A nanobody against an EspG family protein from Micromonospora

Target sequence: MSGWVDVYQRADGRIYVSSHSRVVNGPLVVNGWCRVVAPEATDGEVGSLVQEGLRVGEEPMRGISAEDVKELLRPLLKLAGVRSFAALARGTRAVGVERDESGSYVIVSTENRGVRTGFLFTDEKVTVPANSAVEEVGRAVRRGLGDSSIVATADQR

Starting nanobody: EVQLLESGGGLVQPGGSLRLSCAASGRINSYYSMAWFRQAPGKERELVSEILSGGRTYYADSVKGRFTISRDNSKNTLYLQMNSLKPEDTAVYYCNAVDRKGGVGFQYWGQGTLVTVSS

Structure prediction before any mutation:
């Protein structure tokens, strides 16, 4: 089954990768696997984490309760040193990454509309062929982050 | 709170077609995924089709080639085109959305729309 990865670039430039798995006959949910790299991380380092996060996300999950989902987010919040997703999201650029039916990486940019609205996926996509070098995956992720935006609105909480 | 409202169900003969719609109160491009599930009498609710925000789709083997999921972000609406309907497709069909805002994937469900395939 295809997984999903969220990639967050926070204001200090650090990049967080968060993996998602499908629940058998159910939705895509966070699975607890996450990593962080420094702002100066290479394209290969970023790409390698995205590839690993997608691979981890291929393992389906079973019987996920609301309590389980809350606990599965906690590693990401701890890694980022924040107490809530809202705090993590503040001032943050994000992309989503999945593999399509051909195995190509699809990097989808977002618009961060603040706490009440959240991240909106845009039509800005970067596609990388399935057998591309890991550096090309990382470069595409950074391109997608660059195409992503943070919209200054009244929703600045 | 996300509200999802399904429509388009009804009675149809075998071999017929129906198009289900799911209108969302929130922005559907904020979700990780949207999906259609169905529940027939006496059975567990099952995933019929799913669309991810990147565009990837999934179909259960029992509907592949007959059903098509799609979405229209400008109308905040998810669709399911159901062709070549069979009696075994009879069920209540539910719209599902997985919210991205909390970073975890909380599910929201519609009230359901009944599809009956019968002579």
């Amino acid at each position: 089954m295809s997984g999903w990865v969220d990639v967050y670039q926070r204001a200090d430039g650090r990049i967080y990768v968060s993996s998602h798995s499908r629940v058998v006959n159910g939705p895509l949910v966070v699975n607890g696997w996450c990593r962080v790299v420094a702002p100066e991380a290479t394209d290969g380092e970023v790409g390698s984490l995205v590839q690993e996060g997608l691979r981890v996300g291929e393992e389906p999950m079973r019987g996920i309760s609301a309590e389980d989902v809350k606990e599965l987010l906690r590693p990401l919040l701890k890694l980022a040193g924040v107490r809530s997703f809202a705090a993590l999201a503040r001032g943050t650029r994000a992309v989503g990454v999945e593999r399509d039916e051909s195995g190509s990486y699809v990097i989808v940019s977002t618009e961060n509309r603040g706490v009440r609205t959240g991240f909106l996926f845009t039509d800005e996509k970067v596609t990388v062929p399935a057998n591309s070098a890991v550096e090309e995956v990382g470069r595409a992720v950074r391109r997608g982050l660059g195409d992503s935006s943070i919209v200054a609105t009244a929703d600045q909480r | 709170e996300v509200q999802l409202l399904e429509s388009g169900g009804g009675l149809v003969q075998p071999g017929g077609s129906l198009r289900l719609s799911c209108a969302a109160s929130g922005r559907i491009n904020s979700y990780y995924s949207m999906a259609w599930f169905r529940q027939a009498p006496g059975k567990e609710r099952e995933l019929v089709s799913e669309i991810l925000s990147g565009g990837r789709t999934y179909y259960a083997d029992s509907v592949k080639g007959r059903f098509t999921i799609s979405r229209d972000n400008s109308k905040n609406t998810l669709y399911l085109q159901m062709n070549s309907l069979k009696p075994e497709d009879t069920a209540v069909y539910y719209c599902n959305a997985v919210d991205r805002k909390g970073g975890v994937g909380f599910q929201y469900w519609g009230q359901g729309t009944l599809v009956t395939v019968s002579s």

The site is largely a face of target strands, including W4, D6, H20, R22, E98 and F121, bordered by loops and helical residues. All three binder CDRs reach it, as does part of the framework. Numbering is sequential along each chain, and residues are the binder's unless marked as the target's.

Nothing here has been made or assayed; all structures and binding effects are predictions. Each step modifies the template, the best design so far, and is compared with it.

Step 1 makes G54W and G55N in CDR2. The G54 backbone hydrogen bonds to target E98 and K125, which G55 only grazes. Predicted affinity decreases, and the template stays. W54 lies against target W4, V108 and F121, N55 finds no steady partner, and N29 loses its hydrogen bonds to target F121. The bulky ring may displace the binder, though the two swaps are not separated.

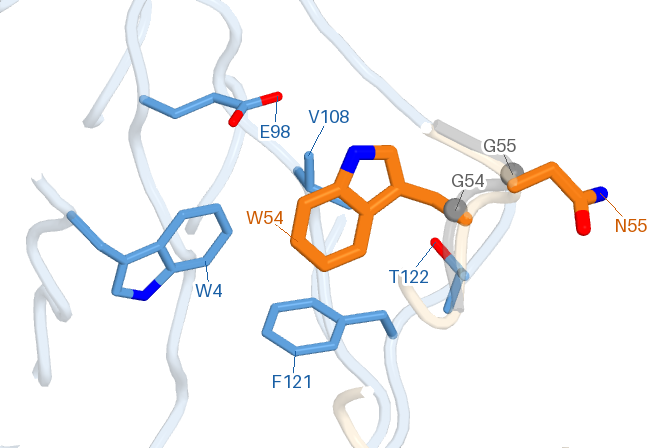
G54W and G55N near target W4, E98, V108 and F121, with the old binder laid onto the new pose (old side chains gray, new ones orange, target blue). Throughout, dashed lines are the polar contacts of just the one model drawn; the text goes by what most predictions agree on, which may be fewer bonds.

Step 2 pairs L52I with T57K in CDR2. L52 rests on target E98, and T57 brushes target E101. The variant scores about level with the template and is not kept. I52 touches target W4 instead, K57 has no lasting contact, and G54 loses its bond to target E98. Gains and losses may cancel.

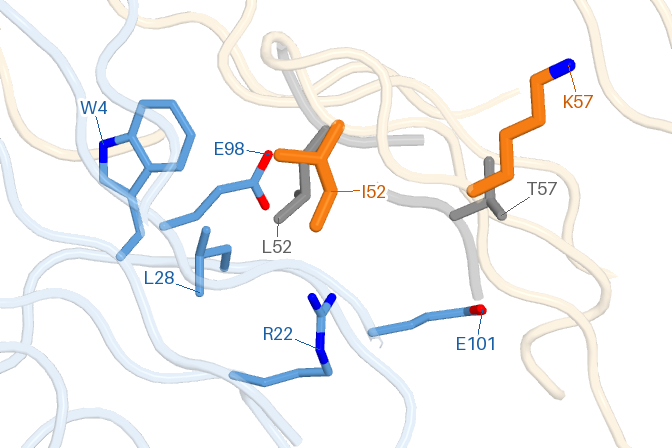
L52I and T57K with target W4, R22, E98 and E101.

Step 3 tries L52K and R56Y. L52 contacts target E98, while R56 bonds to the target R99 backbone and lies along target D100 and E101. Predicted affinity hardly moves, so the template stands. K52 stays against target E98 and bonds to the target S2 backbone; Y56 keeps the packing but not arginine's hydrogen bond. One bond perhaps substitutes for the other.

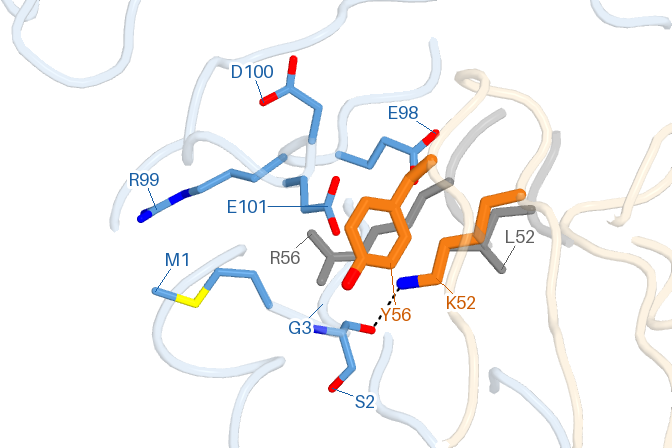
L52K and R56Y with target S2, E98, R99, D100 and E101.

Step 4 is R100P in CDR3. R100 forms a salt bridge with target D6 and lies against target F119 and F121. The swap scores far below the template and is dropped. No reliable pose emerges. Proline removes both the charge and the long side chain while constraining the backbone, and any of these could matter.

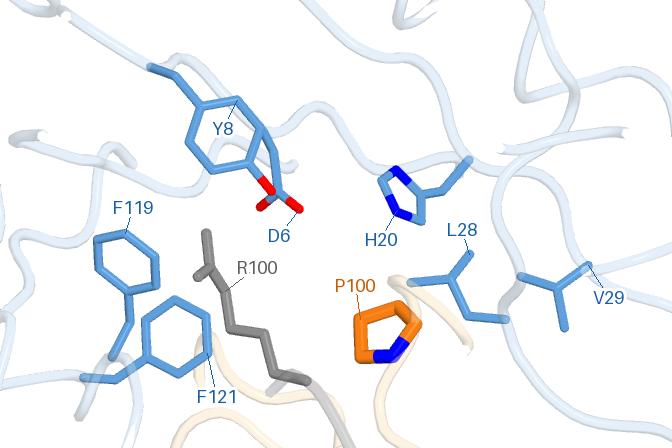
R100P laid onto the earlier design's pose, with target D6, Y8, F119 and F121.

Step 5 makes Y31I in CDR1, where Y31 only skims target F121. Predicted affinity decreases, and tyrosine stays. The variant's placement is uncertain, and so slight an original contact does not explain the loss.

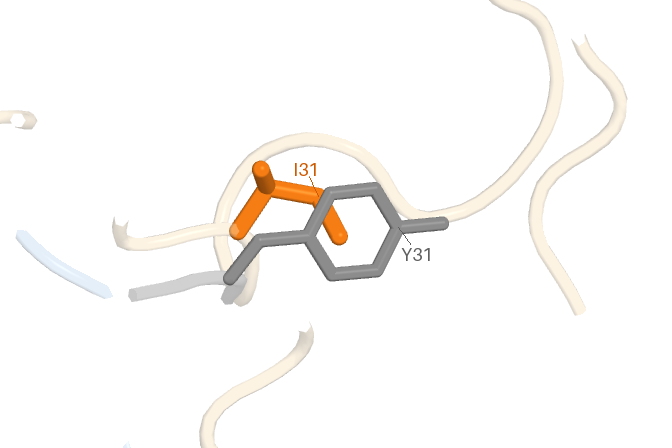
Y31I, with no target residue near enough to draw.

Step 6 is R27N, also in CDR1. R27 rests on target L120, close to the positive charge of target R113. Predicted affinity increases, and this becomes the template. N27 keeps the contact with target L120, although N29 loses one bond to target F121. Relief of charge repulsion is the likely benefit.

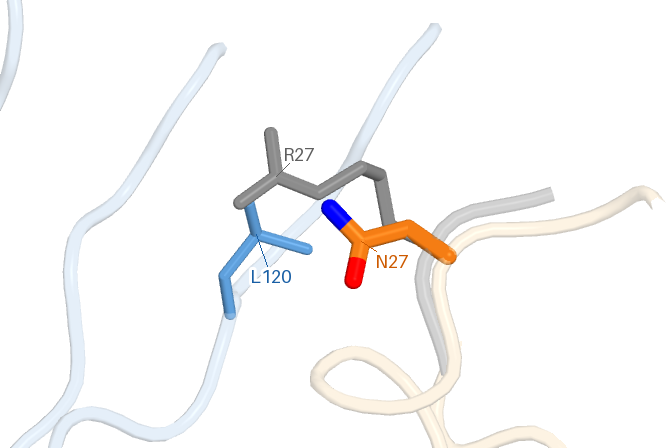
R27N beside target L120.

Step 7 applies Y31I to the new template, where Y31 still just grazes target F121. It scores far below the template and is discarded. I31 makes equally little contact, but neighboring Y32 loses its hold on target W4 and D6 while gaining a bond to the target L28 backbone. Both Y31I results suggest that this tyrosine supports the shape of CDR1.

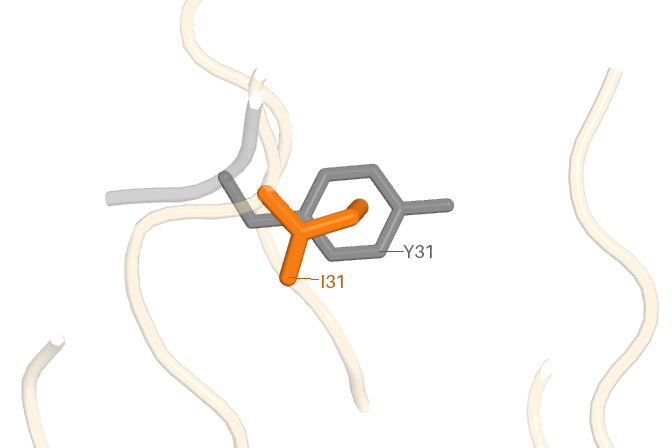
Y31I in the N27 design, with no target residue within drawing distance.

Step 8 makes G55K. In this template, the G55 backbone hydrogen bonds to target E98. Predicted affinity decreases sharply, and glycine stays. The variant cannot be placed with confidence. The CDR2 turn may need a backbone shape that glycine adopts more easily than lysine.

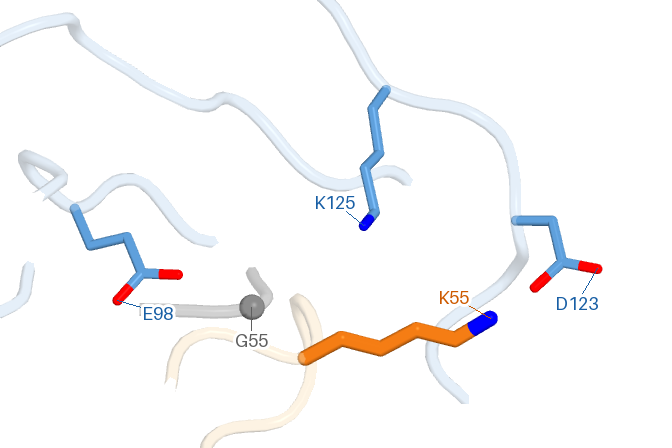
G55K with target E98, D123 and K125.

Step 9 combines L52I with G102S in CDR3. L52 now touches target W4 and E98, and G102 lightly meets target L73 and F85. The pair scores below the template and is set aside. I52 retains only target W4, S102 adds no contact, and both G54 and G55 lose their bonds to target E98. Isoleucine's branching may disturb CDR2, but it appeared in a neutral pair in step 2, so G102S or the changed template may contribute.

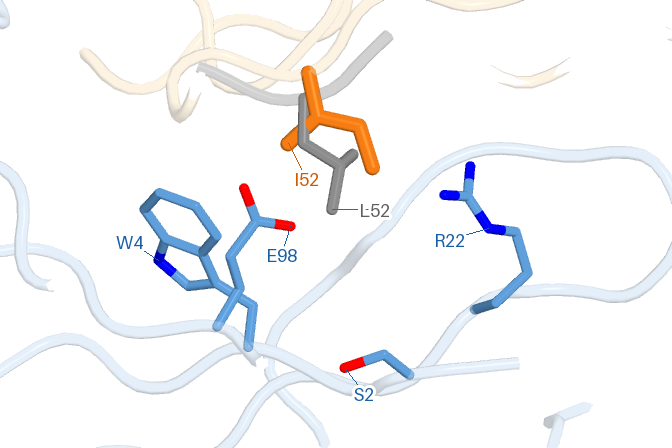
L52I with target S2, W4, R22 and E98.

Step 10 is R56S. R56 stretches along target D100 and E101 and bonds to the target R99 backbone. The variant scores above the template and replaces it. S56 hydrogen bonds to target E98 through both backbone and side chain, and still touches target D100. A short hydroxyl side chain seems to suit this carboxylate, making bonds that neither arginine nor the tyrosine of step 3 provides.

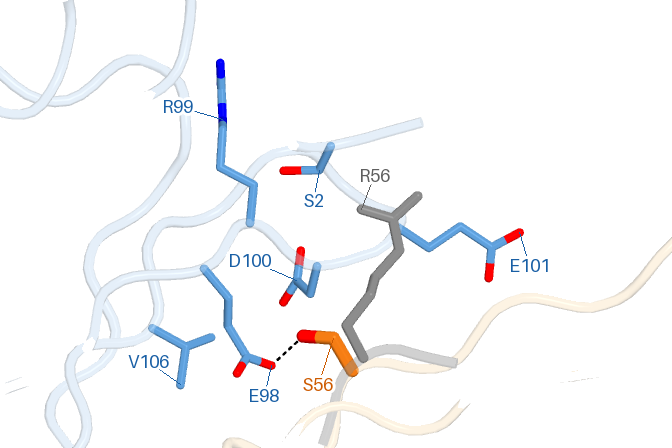
R56S with target E98, R99, D100 and E101.

Step 11 makes S53H and G102I. S53 sits against target F121, while G102 is at the fringe of target L73 and F85. A large decrease in predicted affinity follows, and neither swap is kept. H53 adds target W4, and I102 only brushes target F85 and V115. In CDR3, K101 and V104 lose their bonds to the backbone of target R116 and V30, respectively. A side chain at 102 may distort that loop, which would fit step 9, but histidine could also crowd its site.

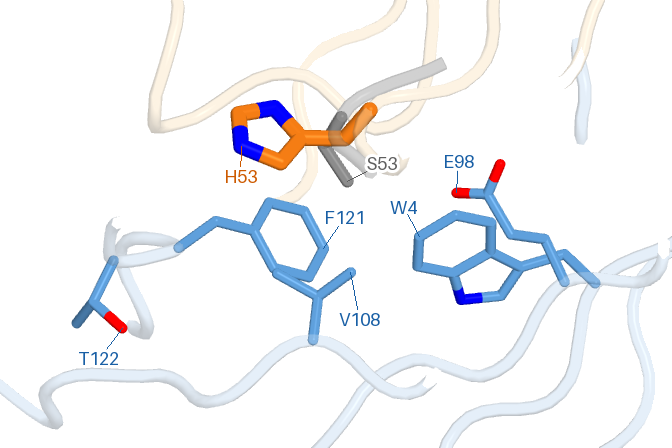
S53H with target W4, E98, V108 and F121.

Step 12 pairs S53A with G103L. S53 touches target F121, and the G103 backbone bonds to target H20. Predicted affinity increases, and both swaps enter the template. A53 nestles against target W4 and F121, while L103 reaches the helical target residue L73. Y32 trades its bond to target D6 for one to the target L28 backbone, and framework F37 and E44 engage target N25. Added hydrophobic contact is a plausible cause, though neither swap can be credited alone.

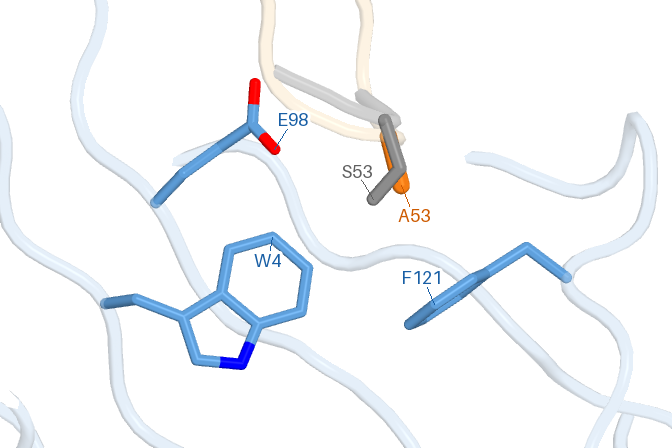
S53A with target W4, E98 and F121.

Step 13 tries L52E and T57I. L52 lies against target W4 and E98, and T57 barely reaches target E101. The result falls far below the template and is rejected. There is no dependable pose to inspect. Placing a carboxylate beside target E98 probably causes repulsion, although T57I may share the cost.

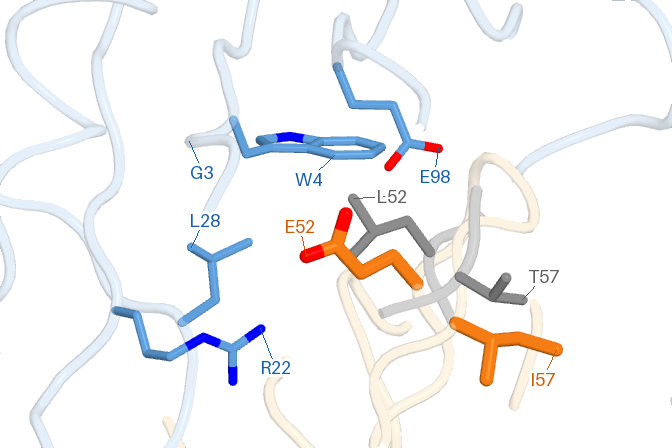
L52E and T57I with target W4, R22, L28 and E98.

Step 14 is A53P, at the position contacting target W4 and F121. Predicted affinity decreases, so alanine stays. P53 holds both contacts, but Y32 leaves target L28 and F121 and returns to target D6. The rigid ring may unsettle the packing that CDR1 and CDR2 share.

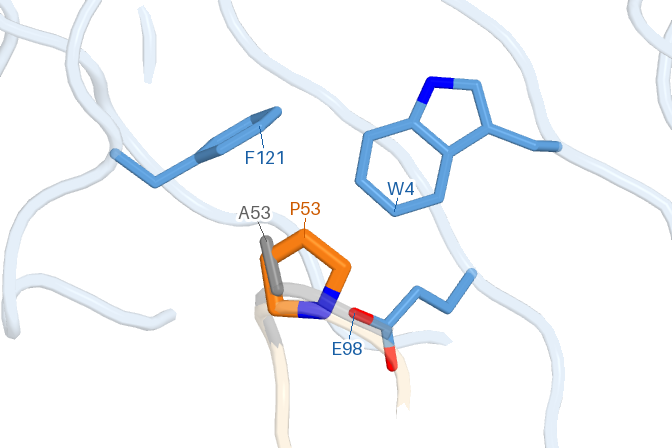
A53P with target W4, E98 and F121.

Step 15 makes V104Y in CDR3, where V104 by now only skims target K70. Predicted affinity is essentially unchanged, and valine is retained. Y104 just grazes target V69, while S33 gains contact with target L28 and S56 a bond to target R99. Position 104 seems too peripheral in this template for a larger ring to help.

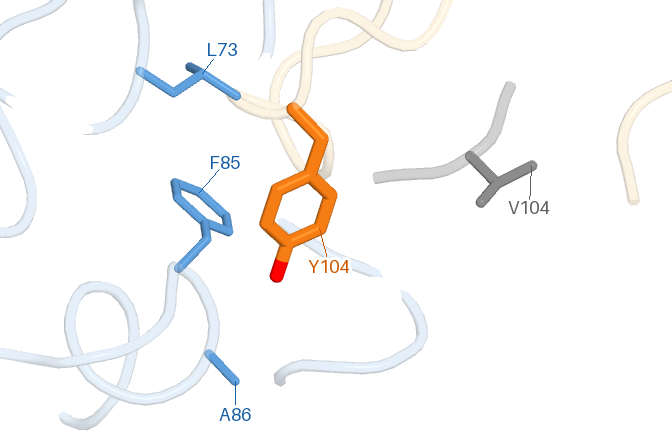
V104Y with target L73, F85 and A86, the old binder laid onto the new pose.

Step 16 combines Y58H and V104L. Y58 lies on target M1 and S2 and bonds to the target R99 backbone; V104 brushes target K70. The pair roughly ties with the template, which stays. H58 keeps only a faint touch on target S2, L104 remains marginal, and S33 again meets target L28. The lost tyrosine contacts may be worth little, or may be offset elsewhere.

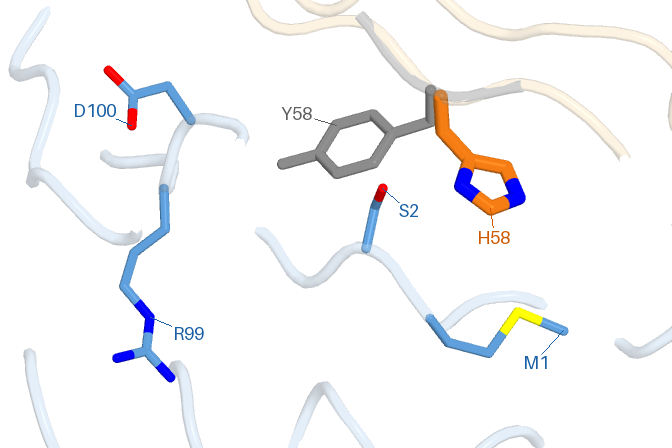
Y58H with target M1, S2, R99 and D100.

The best design carries R27N, S53A, R56S and G103L. It scores far above the starting nanobody, and its interface is predicted with confidence.

Final sequence: EVQLLESGGGLVQPGGSLRLSCAASGNINSYYSMAWFRQAPGKERELVSEILAGGSTYYADSVKGRFTISRDNSKNTLYLQMNSLKPEDTAVYYCNAVDRKGLVGFQYWGQGTLVTVSS

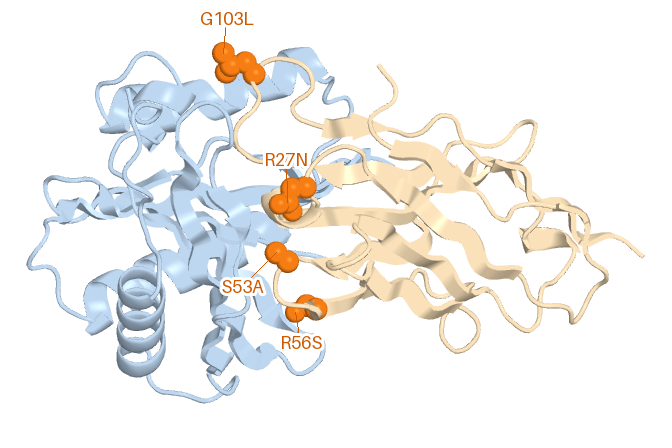
The final complex, with the target pale blue, the binder pale orange and the side chains that differ from the start as orange spheres.

Against this target, the predictions favor a compact CDR2 that surrounds target E98 with hydrogen bonds, using glycines at 54 and 55 and serine at 56. Beside them, modest nonpolar side chains suit the aromatic surface: L52 covers target W4, and A53 meets target W4 and F121. In CDR1, they favor a neutral residue at 27 near target R113 and tyrosine at 31, with N29 pairing with the target F121 backbone and Y32 lying across the strands.

In CDR3, the favored design keeps a long, positive R100 for target D6 and the nearby aromatic rings, glycine at 102, and leucine at 103 against target L73. E50 supplies a salt bridge to target R22, though no step tests its worth. Positions 58 and 104 appear tolerant of the swaps tried. The predictions argue against proline at 53 or 100, isoleucine at 31 and lysine at 55. Less certainly, since the evidence comes from paired swaps, they also disfavor an acid at 52, bulky rings at 53 or 54, and a side chain at 102.